# Minibinder design against the Toprim domain of C. elegans putative mitochondrial DNA topoisomerase 2

Target sequence: CTLILTEGDSAKALALAGLEVLGRETYGVFPLKGKLLNVSNLDDARASKNEEISNLLRILGLKFEDSNSITRESLRYGRLLILADQDEDGSHIKGLIVNFIHKFWPSLVHTDGFIQ

Starting binder: HIRRAIRRLRKRSGREVLKLFEELARTGKFESKKHLRVLRQIAKAMKKELNEIEKKYGKHVDALRVLVAKRRLERLKKTVKEFKKEVKKYEAQ

In silico complex, binder last:
Amino acid sequence: CTLILTEGDSAKALALAGLEVLGRETYGVFPLKGKLLNVSNLDDARASKNEEISNLLRILGLKFEDSNSITRESLRYGRLLILADQDEDGSHIKGLIVNFIHKFWPSLVHTDGFIQ
Amino acid sequence: HIRRAIRRLRKRSGREVLKLFEELARTGKFESKKHLRVLRQIAKAMKKELNEIEKKYGKHVDALRVLVAKRRLERLKKTVKEFKKEVKKYEAQ
Repeated sequence: CTLILTEGDSAKALALAGLEVLGRETYGVFPLKGKLLNVSNLDDARASKNEEISNLLRILGLKFEDSNSITRESLRYGRLLILADQDEDGSHIKGLIVNFIHKFWPSLVHTDGFIQ
Repeated sequence: HIRRAIRRLRKRSGREVLKLFEELARTGKFESKKHLRVLRQIAKAMKKELNEIEKKYGKHVDALRVLVAKRRLERLKKTVKEFKKEVKKYEAQ
């Protein structure tokens, strides 16, 4: 399955329109409400207190406990698509998402085709 | 059969949508008029093919699958209309 992460009203609207064609059986849309928390200097306890991070983990089927053994095949969504507006904020959000996954589940970032 | 025909329609249309999403994800360039045109073309193609499927197979055993596909088409049309509103906002700035 593929989870589509959207930033901005236009990307959200496009993703929702496309979802009607793609089907909700194998695709999902997760609208990001704002800047994702920068977790570079946070432990798992502090990161888990952020509502948006907690919601994303729940949807992906990720837990902080799984960091060393997690595989793409054990996830609810084996692929992430990041649809963001082309401004500076959109590029920053994409980096924050990659940084978040890299910090806690580095093997997933190195899995070909997991994040686009 | 109707089931296979509807599945092929969904796969073809879905690939065009996915191609659009993959391009946006790769480039970060939101080309709102292009994206709207592609979605409208997909909706038109779906309507045309659904009409052809309904003519060919009639009102027989798999009519429910045609009904479900028509409901998805109506939802697609509705969400394309909502996307058009977002395009207008973006261009008006």

All structures, and every gain, loss or lack of effect described here, were computed rather than measured.

## 1. E22D/K29E

The predicted effect of E22D/K29E was negative. Binder E22, in helix 1, had lain against target R79 and formed a salt bridge with it. Aspartate kept the charge but lost both interactions, probably for lack of reach. The loop change at position 29 removed only a faint contact with target Q86. The starting design remained the incumbent.

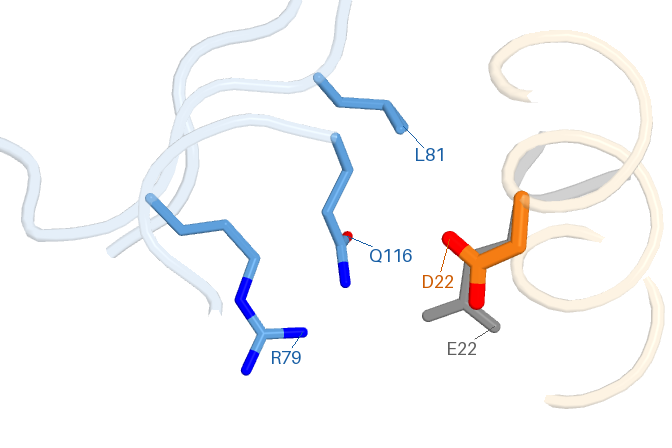
E22D near target R79, L81 and Q116, with the old side chain in gray, the new one in orange and target residues in blue. Each close-up shows one of several predicted models, with close polar atoms joined by dashes; some don't hold up in repeat predictions, and the text doesn't count them.

## 2. S13E/G14A

S13E/G14A, both in helix 1, was predicted to be neutral. Alanine's methyl group settled against target L22, which glycine had only brushed, while position 13 grazed target V21 before and after. Neither change was kept.

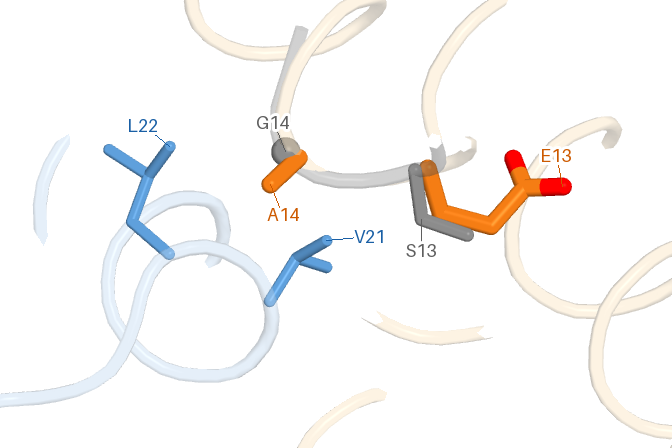
G14A and S13E beside target V21 and L22.

## 3. G14A/L24M

Predicted affinity rose with G14A/L24M. In helix 1, methionine kept the leucine's contact with target L83 and extended to A84, as suits a longer, flexible hydrophobic side chain. Binder A14 only skimmed target V21 and L22, though alanine generally stabilizes a helix better than glycine. Step 2 hints that M24 mattered more, but neither change was tested alone. The pair entered the incumbent.

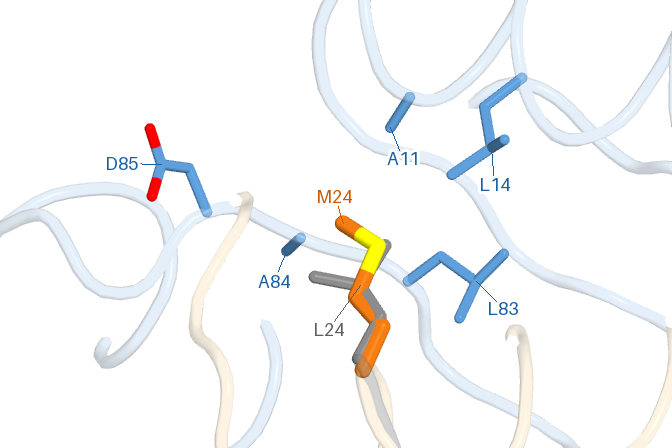
L24M with target A11, L14, L83, A84 and D85.

## 4. E22Q/V80P

E22Q/V80P was predicted to be strongly deleterious. Glutamine traded the salt bridge with target R79 for a hydrogen bond to Q116. Binder V80 had had little contact with the target, but proline there probably distorted helix 3. The binder shifted, losing packing against target L14, G18 and V21 despite gains elsewhere.

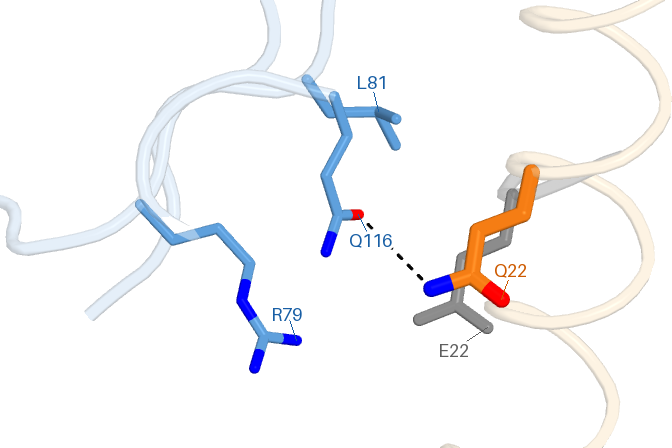
E22Q near target R79, L81 and Q116.

## 5. A25V/L39A

With A25V/L39A, predicted affinity fell sharply, and the binder could not be placed reliably. Its A25, in helix 1, had made a backbone hydrogen bond to target K94, and its L39, in helix 2, had rested on target L14. Valine may have crowded the first site, or alanine may have left a gap at the second.

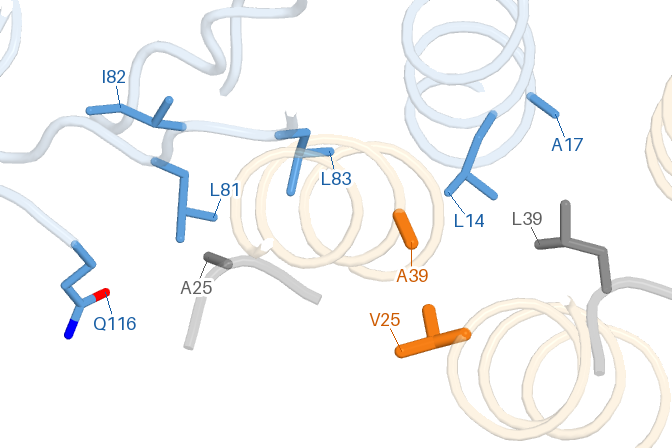
A25V/L39A laid onto the earlier design's pose, with target L14, A17, L81, I82, L83 and Q116.

## 6. F21S/G28K

F21S/G28K was expected to reduce affinity greatly. No credible complex emerged. Binder F21, in helix 1, had filled a hydrophobic pocket formed by target I4, L14, A15, G18, L22 and L83, which a small, polar serine would leave largely empty. Lysine may also have disturbed the loop where binder G28 had hydrogen-bonded to target Q86, backbone to backbone.

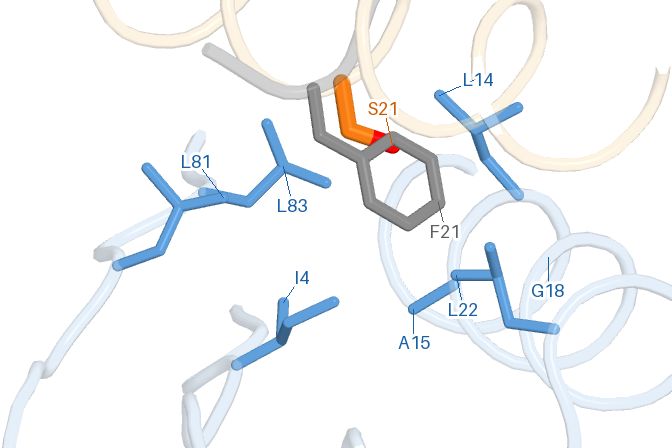
F21S among target I4, L14, A15, G18, L22, L81 and L83.

## 7. T27Y/V80W

T27Y/V80W had a large negative predicted effect. Binder position 27, in helix 1, stayed at the fringe of target Q86. Tryptophan at 80 reached target V21, but binder R75 lost its salt bridge with target E20, and binder H35 left target L14. The bulky ring may have displaced helix 3.

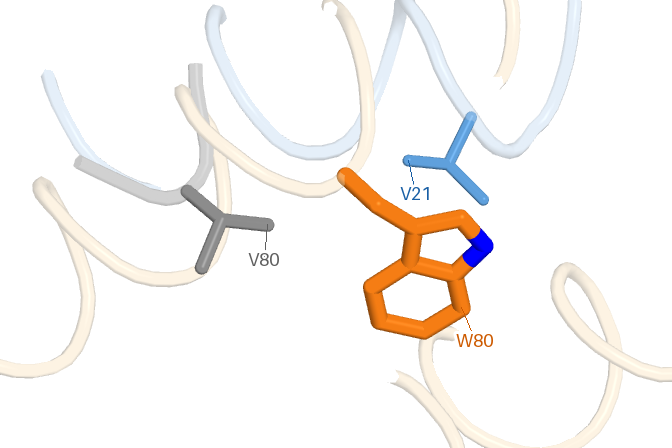
V80W beside target V21, with the old binder laid onto the new pose.

## 8. V80Y/Y90K

Predicted affinity fell steeply for V80Y/Y90K, both in helix 3. Lysine formed a salt bridge with target D85, replacing the tyrosine's hydrogen bond and packing there. The new Y80 found no lasting partner, and binder L76 and T79 lost contact with target E20. As in step 7, an aromatic ring at 80 may have unsettled the helix.

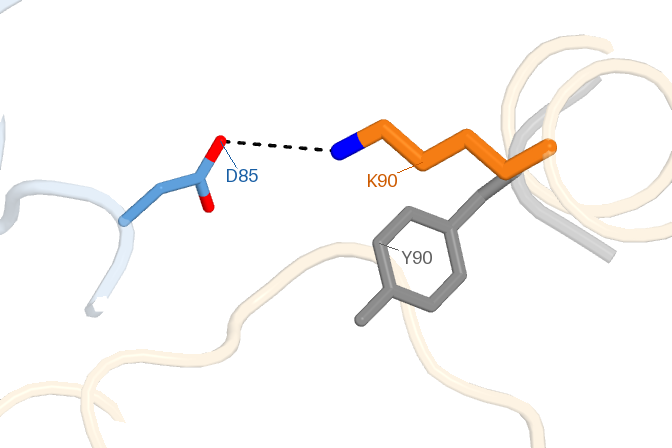
Y90K beside target D85, with the old binder laid onto the new pose.

## 9. A14N/F21W

A14N/F21W was predicted to be highly deleterious. Tryptophan reached target L19, Y27 and L81 but gave up L14, while binder E22 lost its packing on target R79. The larger ring may have fitted the pocket poorly despite touching more of it. Asparagine at 14 also set a polar group against hydrophobic target L22.

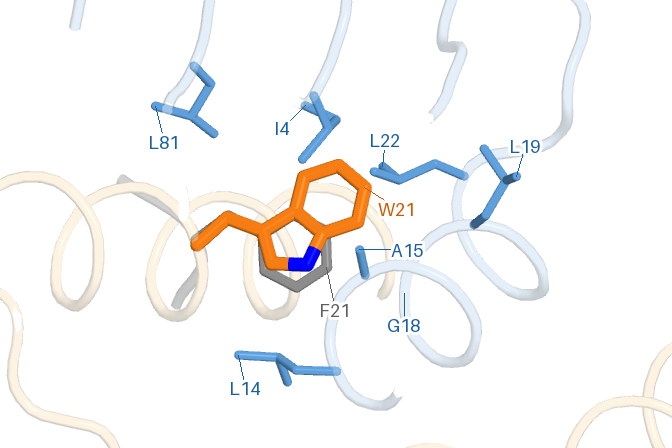
F21W among target I4, L14, A15, G18, L19, L22 and L81.

## 10. H1N/F83Y

H1N/F83Y was expected to enhance affinity. In helix 3, tyrosine preserved the phenylalanine's packing on target A13 and L14 and added S10, a polar neighbor plausibly suited to its hydroxyl. Binder F30 moved off target L14 toward A11 and Q86, and binder M24 gained L14, while binder L39 lost it and G28 lost its hydrogen bond. Position 1 had no stable target contact either way, so Y83 is the likelier cause, though it was not isolated. Both changes joined the incumbent.

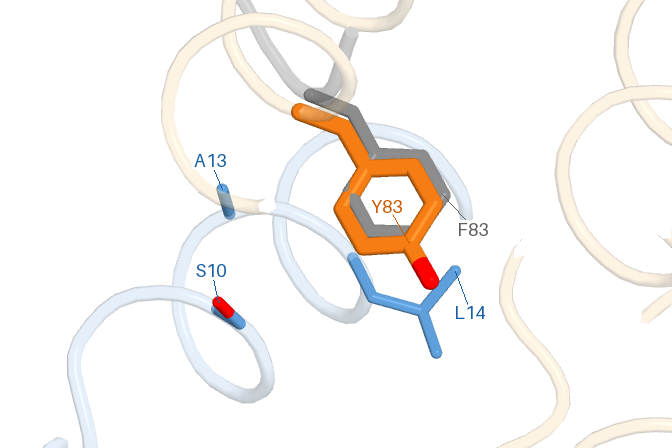
F83Y with target S10, A13 and L14.

## 11. F21V/R75S

The predicted effect of F21V/R75S was strongly negative, and the binding mode became uncertain. Valine is hydrophobic but probably too short for the pocket that binder F21 had occupied. Serine, in helix 3, could not reproduce the arginine's packing and salt bridge with target E20.

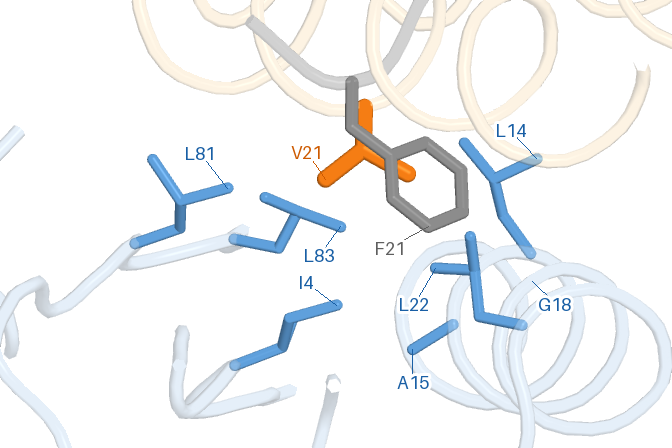
F21V among target I4, L14, A15, G18, L22, L81 and L83.

## 12. Y83D/Y90W

Y83D/Y90W brought a large fall in predicted affinity and left no dependable model of the complex. Aspartate removed the ring that had covered target S10, A13 and L14, and may have been repelled by nearby target D9. Tryptophan replaced a tyrosine that had leaned on target D87, and its share of the loss is unknown.

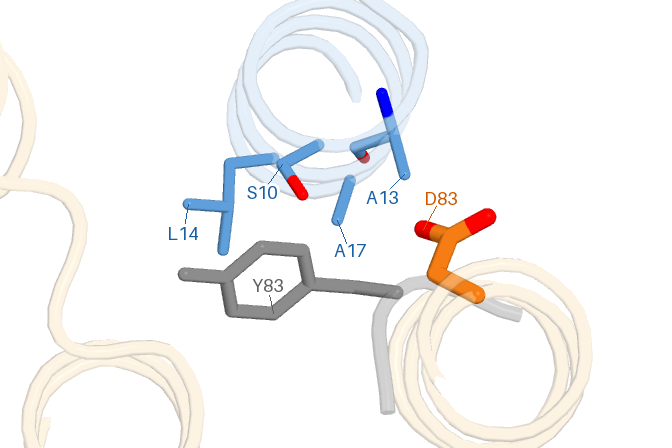
Y83D with target S10, A13, L14 and A17.

## 13. F21L/A25L

F21L/A25L was expected to reduce affinity severely. Again the binder's position was unresolved. Leucine at 21 offered the target's pocket less bulk than phenylalanine, while leucine at 25 added bulk where the binder's backbone had approached target K94.

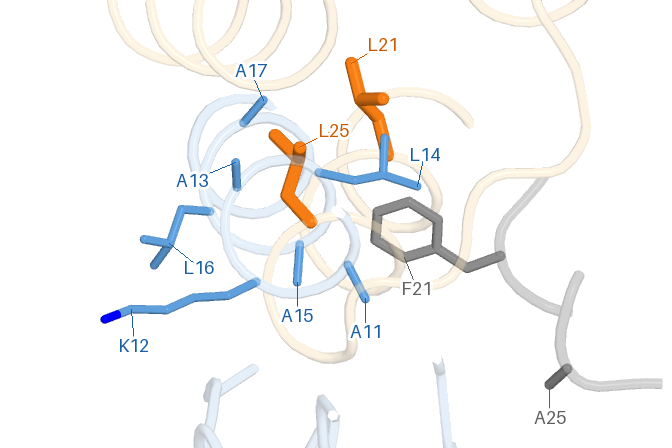
F21L/A25L laid onto the earlier design's pose, with target residues A11 through A17.

## 14. F21L/F30I

For F21L/F30I, the predicted effect was negative. Of the pocket residues, binder L21 held only target L14. In the loop, isoleucine kept target D85 but lost the phenylalanine's contacts with S10, A11 and Q86, although binder G28 regained its hydrogen bond. Because F21L still gave a bound complex here, A25L probably contributed to the larger loss in step 13.

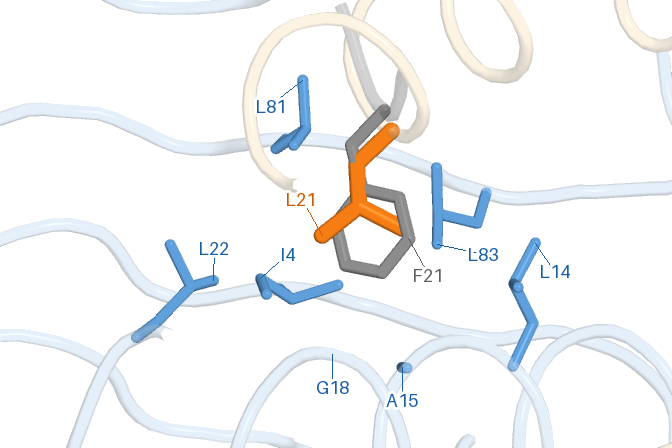
F21L among target I4, L14, A15, G18, L22, L81 and L83.

## 15. L18V/F30W

Predicted affinity fell with L18V/F30W. The shorter valine in helix 1 scarcely reached target Y27, where leucine had sat snugly. Tryptophan retained target S10, A11 and Q86 and added a backbone hydrogen bond to Q86, but lost D85. The salt bridge from binder R10 to target E25 also disappeared. Either change could have been responsible.

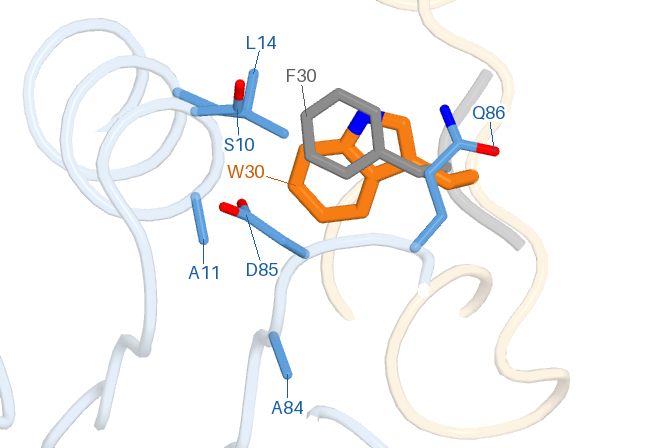
F30W with target S10, A11, L14, A84, D85 and Q86.

## 16. L18R/A25D

L18R/A25D was predicted to be markedly deleterious. Arginine, like valine before it, made only glancing contact with target L22 and Y27. Aspartate lost the backbone hydrogen bond to target K94 and lay against Q116 and L81, the latter probably a poor neighbor for a charge. The incumbent was unchanged.

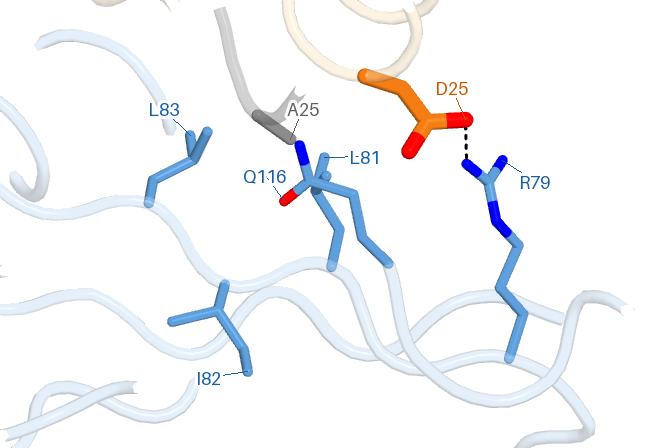
A25D with target R79, L81, I82, L83 and Q116.

## What the predictions favor

The best design was the incumbent from step 10, carrying H1N/G14A/L24M/F83Y. Its predicted affinity was far above that of the start, and its interface was modelled with confidence.

Final binder: NIRRAIRRLRKRSAREVLKLFEEMARTGKFESKKHLRVLRQIAKAMKKELNEIEKKYGKHVDALRVLVAKRRLERLKKTVKEYKKEVKKYEAQ

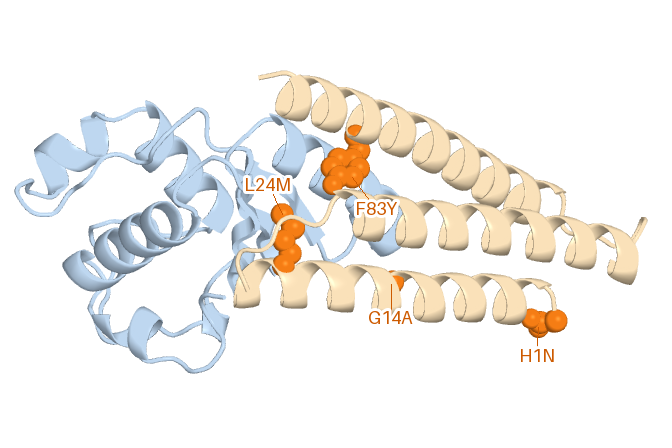
The whole final complex, with the target in pale blue, the binder in pale orange and side chains that differ from the start as orange spheres.

Changes were always paired, so preferences at single positions are inferences. The predictions favored phenylalanine at binder position 21, filling the pocket lined by target I4, L14, A15, G18, L22 and L83; smaller and larger replacements all accompanied losses. Around it, the best design had hydrophobic V17, L18 and M24, with F30 against target S10, A11, D85 and Q86. Position 25 appeared to need a small side chain, with alanine's backbone bonded to target K94.

On helix 3, the predictions favored tyrosine at 83, over target S10, A13 and L14, and retention of Y90. At the edges, they favored long, charged side chains: binder E22 for target R79, and binder R75 for target E20. They argued against proline or large aromatics at binder position 80, added bulk or charge at 25, and an acid at 83.